Client: The target is the CS domain of chimpanzee dynein axonemal assembly factor 4: LQVSDYSWQQTKTAVFLSLPLKGVCVRDTDVFCMENYLKVNFPPFLFEAFLYAPIDDESSKAKIGNDTIVFTLYKKEAAMWETLS

My starting antibody Fv, numbered sequentially along each chain, is: VH: EVQLVQSGAEVKKPGASVKVSCKASGYTFTSYAIHWVRQAPGQGLEWIGGIKPYDGTTKYRQKFQGRVTMTADTSTSTVYMELSSLRSEDTAVYYCARRGLIYKGGNITRQLAVWGQGTLVTVSS VL: DVQVTQSPSSLSASVGDRVTITCRSSQSVSPDNPHSTISWYLHKPGKAPQLLIYEFSNRASGVPDRFSGSGSGTDFTLTISSLQPEDFATYYCMQRHGDIRTFGQGTKVEIK

A model of the two together, with the target as the first chain:
Amino acid sequence: LQVSDYSWQQTKTAVFLSLPLKGVCVRDTDVFCMENYLKVNFPPFLFEAFLYAPIDDESSKAKIGNDTIVFTLYKKEAAMWETLS
Amino acid sequence: EVQLVQSGAEVKKPGASVKVSCKASGYTFTSYAIHWVRQAPGQGLEWIGGIKPYDGTTKYRQKFQGRVTMTADTSTSTVYMELSSLRSEDTAVYYCARRGLIYKGGNITRQLAVWGQGTLVTVSS
Amino acid sequence: DVQVTQSPSSLSASVGDRVTITCRSSQSVSPDNPHSTISWYLHKPGKAPQLLIYEFSNRASGVPDRFSGSGSGTDFTLTISSLQPEDFATYYCMQRHGDIRTFGQGTKVEIK
Repeated sequence: LQVSDYSWQQTKTAVFLSLPLKGVCVRDTDVFCMENYLKVNFPPFLFEAFLYAPIDDESSKAKIGNDTIVFTLYKKEAAMWETLS
Repeated sequence: EVQLVQSGAEVKKPGASVKVSCKASGYTFTSYAIHWVRQAPGQGLEWIGGIKPYDGTTKYRQKFQGRVTMTADTSTSTVYMELSSLRSEDTAVYYCARRGLIYKGGNITRQLAVWGQGTLVTVSS
Repeated sequence: DVQVTQSPSSLSASVGDRVTITCRSSQSVSPDNPHSTISWYLHKPGKAPQLLIYEFSNRASGVPDRFSGSGSGTDFTLTISSLQPEDFATYYCMQRHGDIRTFGQGTKVEIK
């Protein structure tokens, strides 16, 4: 099941992406991140994005909130993105 | 359980090449980069480079650029590091490593925390 | 590439001693710059390296609170507040800048 009810915000240097975990335990969540790609697998759900521009996947991180996971994706080049993908 | 299992010890002559393998299990192989770090006798740890198995992207320390090649075989969940034009100073224990998940204060970060057992490569004439 | 220098290269200490190891980077490293970090590792002969401190001052899972990291700019410190028998090992700082990782040359902590 693909997740479509995510939200995101940005600055010139970072993207903040919020995903609802839909009651799935963080322990059962698998996160894959590369320069232009983010995949969050939390069965039966999947979030997948081919990012608009490269990020520093090594310094990018996640924070757990009220049934949400918020990613901070640091952009390799400072610029406002037109879309998430 | 996440494991990285490396190939056995090698003895090589100067000028030869060596190819060390690192077989991954217990996780989705294409989801994590594999890094290589070595330690020569009496010396410190030295990062060699890394590979992202998803697309084969590599980054190498400048010192090794031109002598090292890292590859990934997704069908066997195995990463290879090949070092050519061997010299005696390349004698070392070679480790592969993967980032581990770290949970602290509601944060998830990934740091090099999962290591293979090491592979001794000896270069002698 | 960034150069990272540790001091001292070795030290002798007794159980219970406070031990301080310093790490100096050739380039300034700021906690506010997300593309650069400092980590600390413990390494014993015949074993894989063990992560102690990540992102300047955070202890890795299972690392005792006697280990602490601090510093800013070019100078960073690992402190062991009360040395234990299992702490005799070689310690490495490691700087990550983007995709590149650089270890210091190591500090061997030996029993006095």

Consultant: However plausible, the structures and binding effects here are all computed, not measured.

Client: Tell me plainly whether heavy-chain S31N+I102F helps or harms binding.

Consultant: Ser31 rests against target Phe32, while Ile102 has no stable contact. The pair is predicted to help greatly and is carried forward. Both new residues only graze the target, but the binder repositions: heavy-chain Leu101 meets target Phe32, and Tyr103 pairs backbones with target Val31, while Gly106 and Ile108 lose their backbone bonds. That rearrangement may explain the gain.

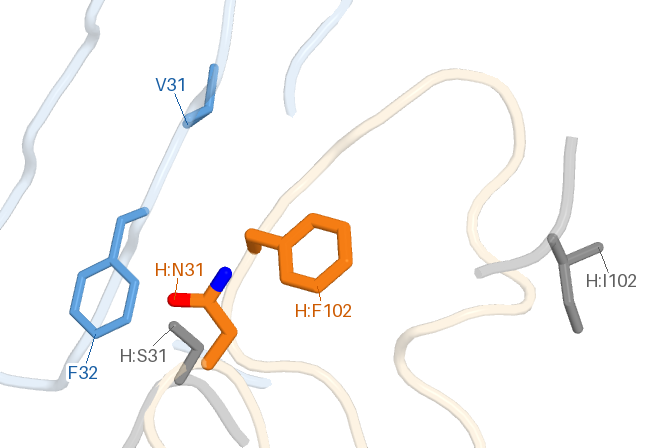
Heavy-chain S31N+I102F near target Val31 and Phe32, with old side chains gray, new ones orange and target residues blue. Each close-up shows one of several predicted models, with close polar atoms joined by dashes; the description keeps to bonds found in a majority of the models.

Client: What does heavy-chain N31T + light-chain R96S do to binding?

Consultant: Asn31 grazes target Phe32; Arg96 forms salt bridges with target Asp56 and Glu58 and a hydrogen bond with Ser59. Predicted binding weakens sharply. No reliable placement emerges, possibly because those acids lose a positive partner.

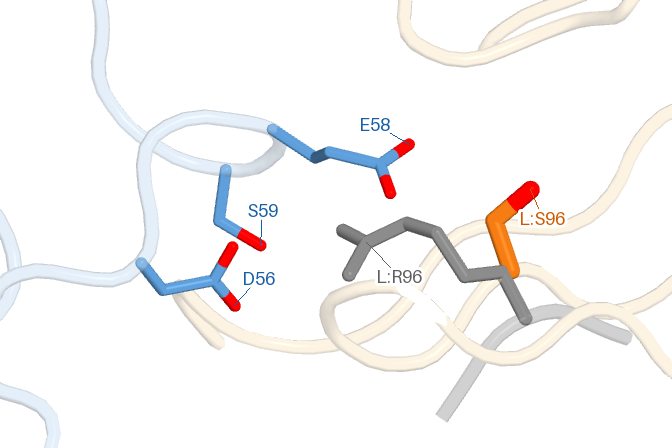
Light-chain R96S overlaid on the earlier pose, beside target Asp56, Glu58 and Ser59.

Client: I'm considering ordering heavy-chain N31S+R110F. Is it better or worse than the best design so far?

Consultant: Asn31 skims target Phe32, and Arg110 hydrogen-bonds to the target backbone at Asp57, Glu58 and Ser60. Much worse; modelled binding drops. Ser31 meets target Phe32 and Phe110 meets target Cys33 in a shifted pose. A phenyl ring cannot supply arginine's hydrogen bonds, which probably matters.

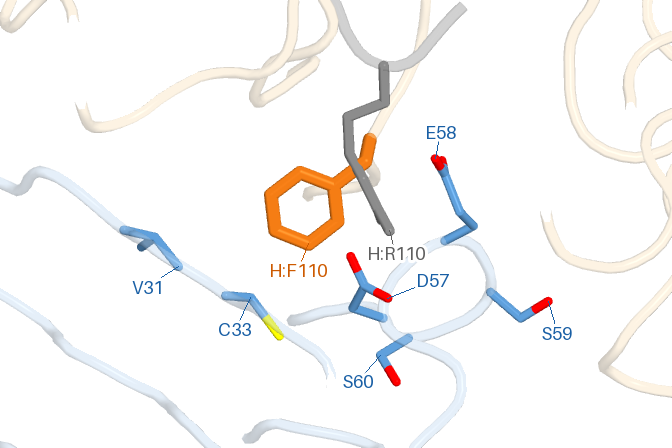
Heavy-chain R110F with target Cys33, Asp57, Glu58 and Ser60.

Client: Would heavy-chain K59I + light-chain H35G disrupt binding?

Consultant: Lys59 sits near the similarly charged target Lys76; His35 hydrogen-bonds to target Asp56 and leans on Tyr74. Yes, severe disruption is predicted, leaving no dependable pose. Losing the histidine's contacts likely outweighs any relief from repulsion.

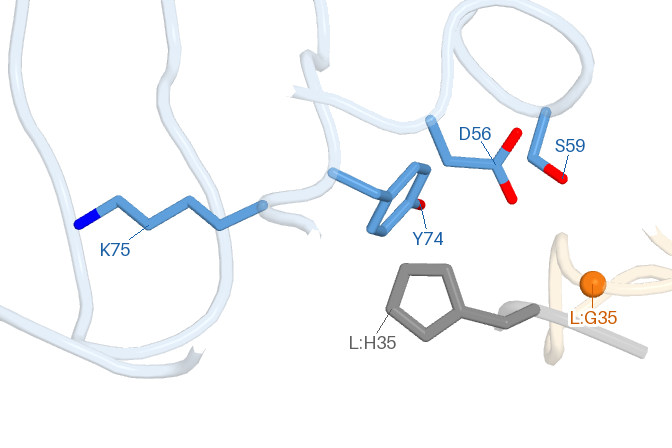
Light-chain H35G with target Asp56 and Tyr74.

Client: Is heavy-chain F102I+Y103D likely to hurt the interaction?

Consultant: Phe102 brushes target Val31 and Phe32, while Tyr103 lies against target Val31, Cys33, Lys61 and Ala62. Yes, it is expected to hurt. The binder moves and neither replacement holds a contact, suggesting the aromatic rings help seat this loop.

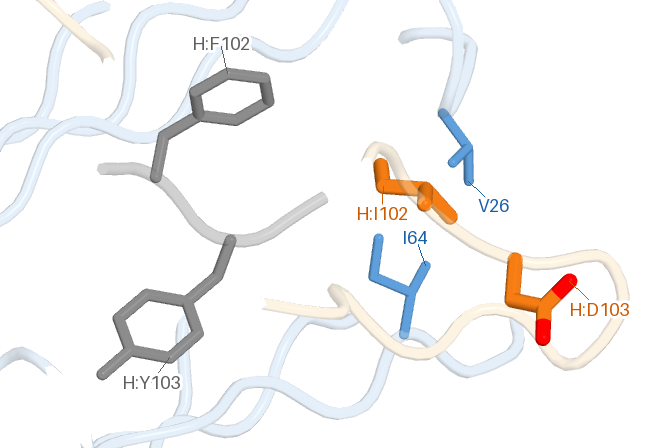
Heavy-chain F102I+Y103D with target Val26 and Ile64.

Client: Does heavy-chain K59L+F102M help or harm?

Consultant: Lys59 neighbors target Lys76, and Phe102 lightly touches target Val31 and Phe32. It harms predicted binding. Neither replacement engages, and heavy-chain Leu101 leaves target Phe32. Both designs replacing Phe102 lose that contact, so its ring may support the loop's position.

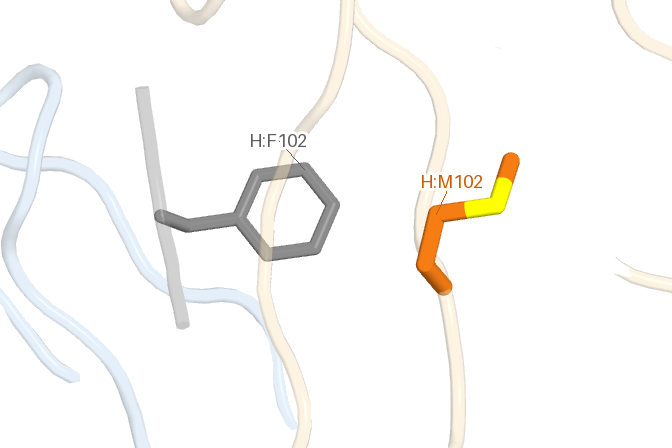
Heavy-chain F102M, with no target residue near enough to draw.

Client: What happens with heavy-chain R99Q + light-chain D99K?

Consultant: Arg99 forms salt bridges with target Asp57 and Glu58; Asp99 pairs with target Lys76 but lies near Glu35 and Glu58. Computed binding weakens. Lys99 bridges to target Glu35 and Asp57, but apparently cannot compensate for Gln99 offering target Glu58 only a hydrogen bond.

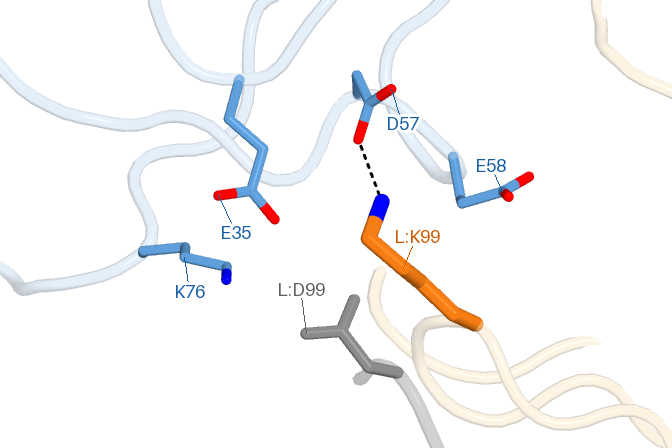
Light-chain D99K among target Glu35, Asp57, Glu58 and Lys76.

Client: Does heavy-chain Y54F + light-chain G98R bind better or worse?

Consultant: Tyr54 rests on target Phe32 and Met34; Gly98 scarcely reaches target Asp56 and Glu58. Better; predicted binding improves, and both changes join the best design so far. Phe54 keeps the same hydrophobic partners, and Arg98 lies against target Asp56. Positive charge plausibly suits this acidic patch, though either change could be responsible.

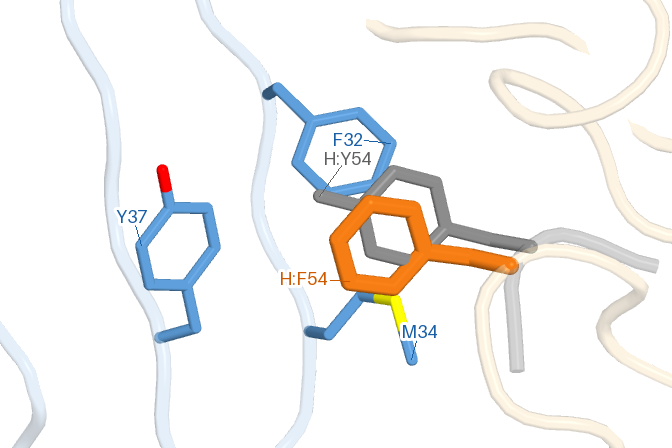
Heavy-chain Y54F with target Phe32, Met34 and Tyr37.

Client: Would heavy-chain G105D+R110L disrupt binding?

Consultant: Gly105 has no lasting contact; Arg110 holds the target backbone around Glu58. Yes, modelled binding is badly disrupted. Asp105 grazes target Lys63, Leu110 disengages and the binder shifts, probably because leucine cannot replace those hydrogen bonds.

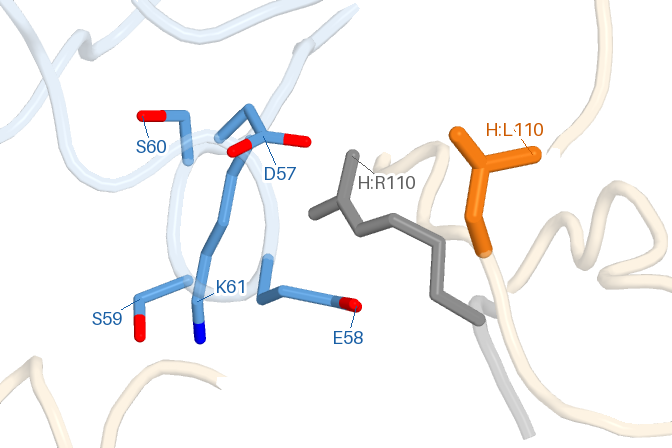
Heavy-chain R110L beside target Asp57 through Lys61.

Client: Could heavy-chain L101D+R110L hurt the interaction?

Consultant: Leu101 presses on target Phe32, and Arg110 bonds to the target backbone. Yes, it is predicted to hurt. Leu110 still touches target Glu58, but Asp101 loses contact and heavy-chain Arg99 loses its salt bridge. Aspartate is presumably a poor partner for an aromatic surface.

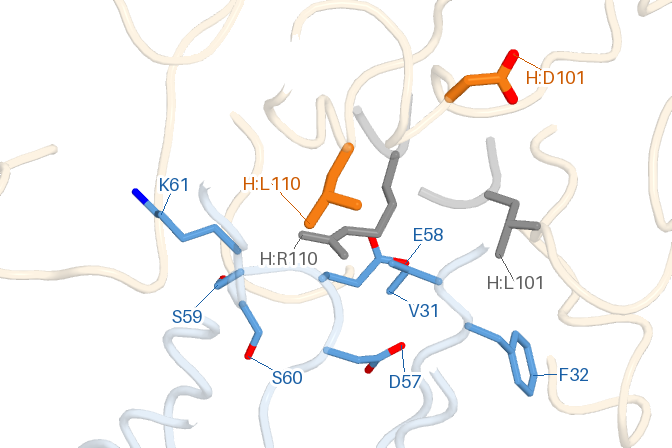
Heavy-chain L101D+R110L with target Phe32, Asp57, Glu58 and Ser60.

Client: Plainly, does heavy-chain R99K + light-chain P34L help or harm?

Consultant: Arg99 lies along target Glu58 in a salt bridge; Pro34 sits against target Tyr74. It greatly harms predicted binding. Lys99 keeps the bridge without the packing, and Leu34 contacts target Ser59 instead. Shape may matter alongside charge, though these contacts hardly explain so large a drop.

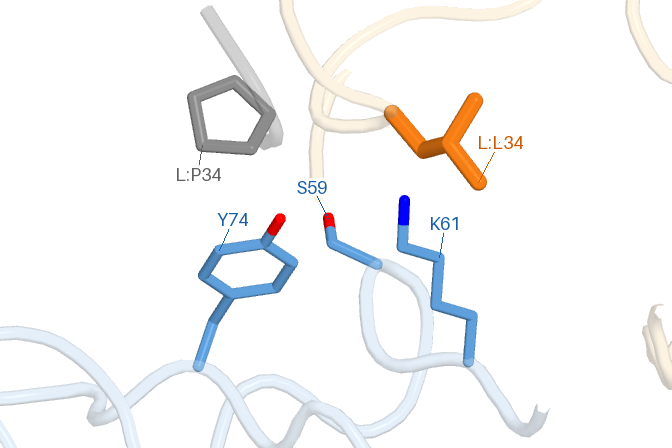
Light-chain P34L with target Ser59, Lys61 and Tyr74.

Client: What does heavy-chain D55Y+R110E do?

Consultant: Asp55 just reaches target Met34; Arg110 grips the target backbone around Glu58. Computed binding weakens sharply. Tyr55 settles against target Met34, but Glu110 makes no stable contact and the pose changes. The acidic patch probably repels glutamate.

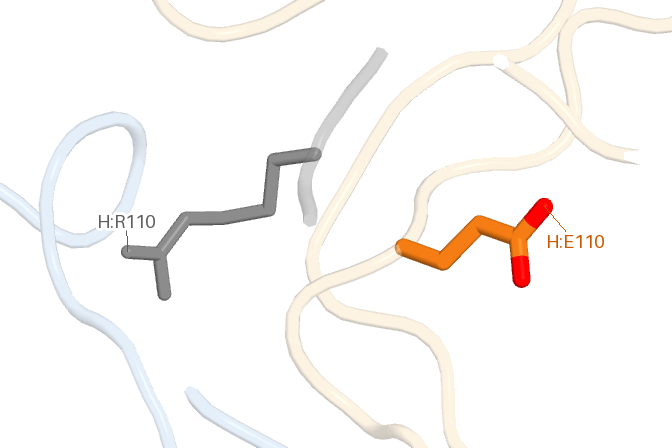
Heavy-chain R110E, with no target residue within drawing range.

Client: Would heavy-chain N31S+K104D be a better or worse design to order?

Consultant: Asn31 brushes target Phe32, and Lys104 forms a salt bridge with target Asp30. Worse; expected binding drops. Ser31 keeps the glancing contact while Asp104 disengages, so the lost charge pair is the likelier cause.

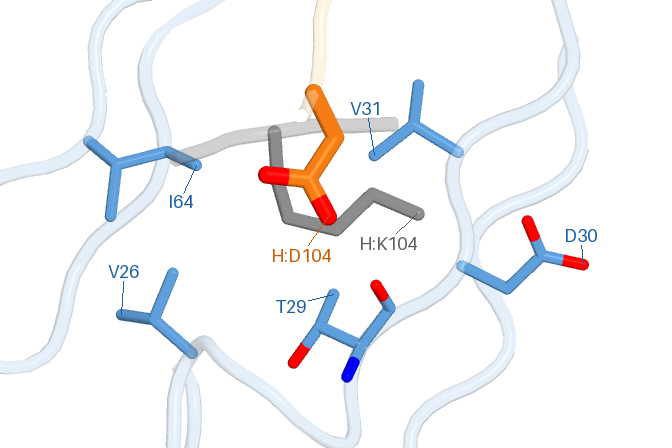
Heavy-chain K104D with target Thr29, Asp30 and Val31.

Client: Would heavy-chain G106A+I108V disrupt binding?

Consultant: Neither residue consistently touches the target now. No, predicted binding looks undisturbed, and the best design so far stands. The replacements also stay clear, which probably explains the tolerance.

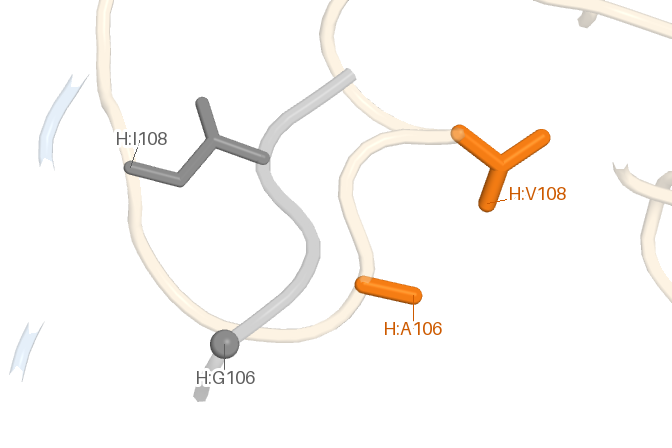
Heavy-chain G106A+I108V, with no target residue close enough to show.

Client: Is heavy-chain R99E+Y103F likely to hurt?

Consultant: Arg99 pairs with target Glu58; Tyr103 now only grazes target Asp30. Yes, a large loss is predicted. Glu99 faces target Glu58, and Phe103 meets target Val26 in a shifted pose. Turning attraction into repulsion likely contributes.

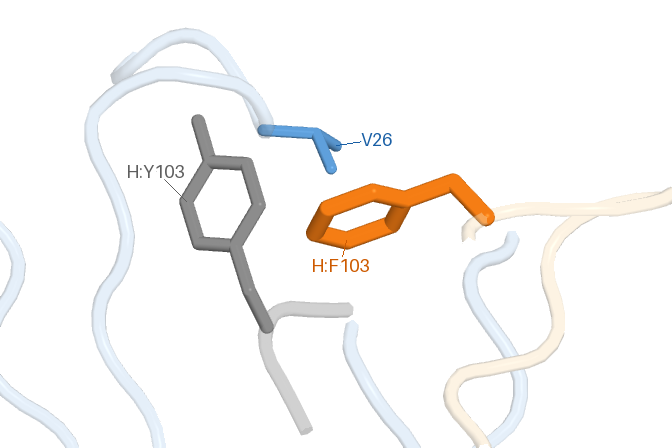
Heavy-chain Y103F with target Val26.

Client: Does heavy-chain Y103D+R110L help or harm?

Consultant: Tyr103 skims target Asp30, while Arg110 bonds to the target backbone. It severely harms modelled binding. Asp103 finds no partner, and Leu110 merely brushes target Asp57, Glu58 and Ser60. The binder moves, again suggesting that arginine anchors it.

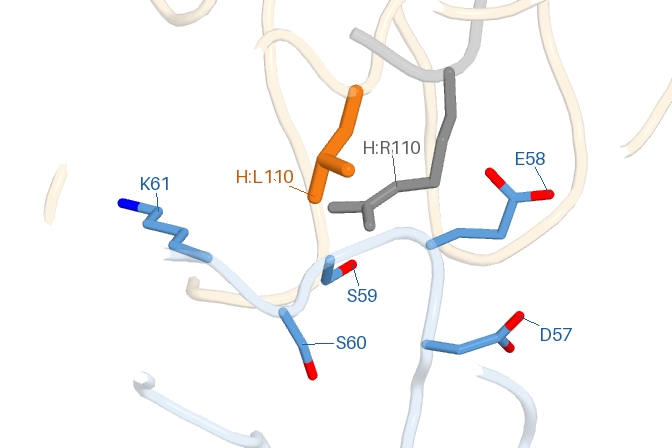
Heavy-chain R110L alongside target Asp57, Glu58 and Ser60.

Client: How does heavy-chain K52N+R99N affect binding?

Consultant: Lys52 and Arg99 form salt bridges with target Asp57 and Glu58, respectively. Predicted binding weakens. Asn52 touches target Met34 and Asn99 hydrogen-bonds to target Glu58, but neutral amides seem poor substitutes for positive charges here.

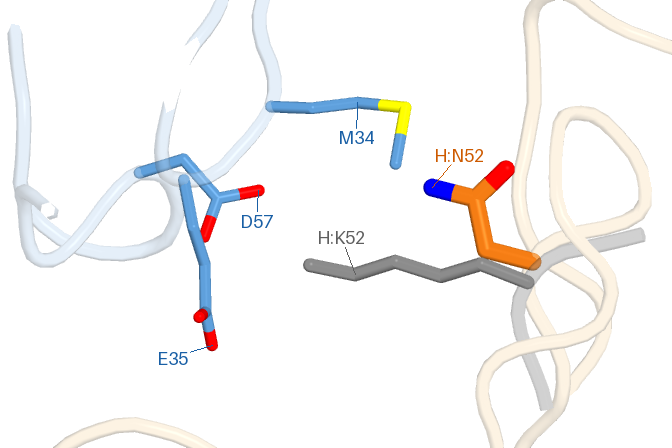
Heavy-chain K52N with target Met34, Glu35 and Asp57.

Client: Which design is best overall?

Consultant: The one carrying heavy-chain S31N+Y54F+I102F and light-chain G98R. Its interface is confidently modelled, and it is predicted to bind far better than the start: VH: EVQLVQSGAEVKKPGASVKVSCKASGYTFTNYAIHWVRQAPGQGLEWIGGIKPFDGTTKYRQKFQGRVTMTADTSTSTVYMELSSLRSEDTAVYYCARRGLFYKGGNITRQLAVWGQGTLVTVSS VL: DVQVTQSPSSLSASVGDRVTITCRSSQSVSPDNPHSTISWYLHKPGKAPQLLIYEFSNRASGVPDRFSGSGSGTDFTLTISSLQPEDFATYYCMQRHRDIRTFGQGTKVEIK

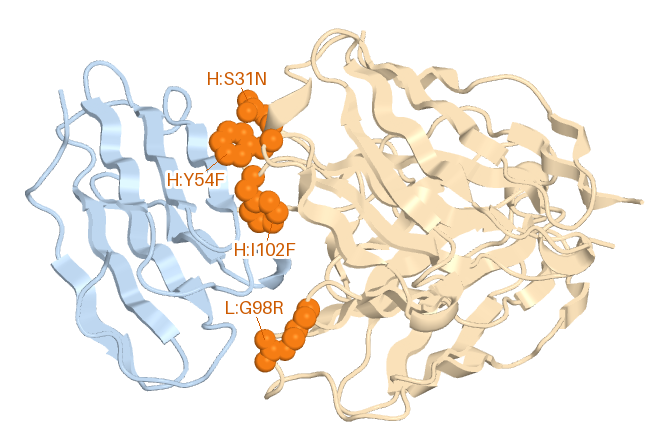
The final complex, with the target pale blue, the binder pale orange and changed side chains as orange spheres.

Client: What does this target want from a binder?

Consultant: The predictions favor positive side chains around target Asp56, Asp57 and Glu58: heavy-chain Lys52, Arg99 and Arg110, and light-chain Arg96, Arg98 and Arg101. Every design replacing heavy-chain Arg99 or Arg110 fares worse, although changes always come in pairs, so individual roles are inferred. Heavy-chain Lys104 adds a separate salt bridge to target Asp30.

They also favor hydrophobic cover for target Phe32 and Met34, supplied by heavy-chain Phe54 and Leu101, with an aromatic Phe102 perhaps positioning the loop. Light-chain Pro34 and His35 set their rings against target Tyr74, and the histidine also hydrogen-bonds to target Asp56.

They argue against acidic residues at heavy-chain positions 99, 101, 103, 104 and 110, hydrophobic replacements for Arg110, and stripping away light-chain His35 or Arg96. Conservative changes at heavy-chain 106 and 108 appear tolerated but bring no predicted gain.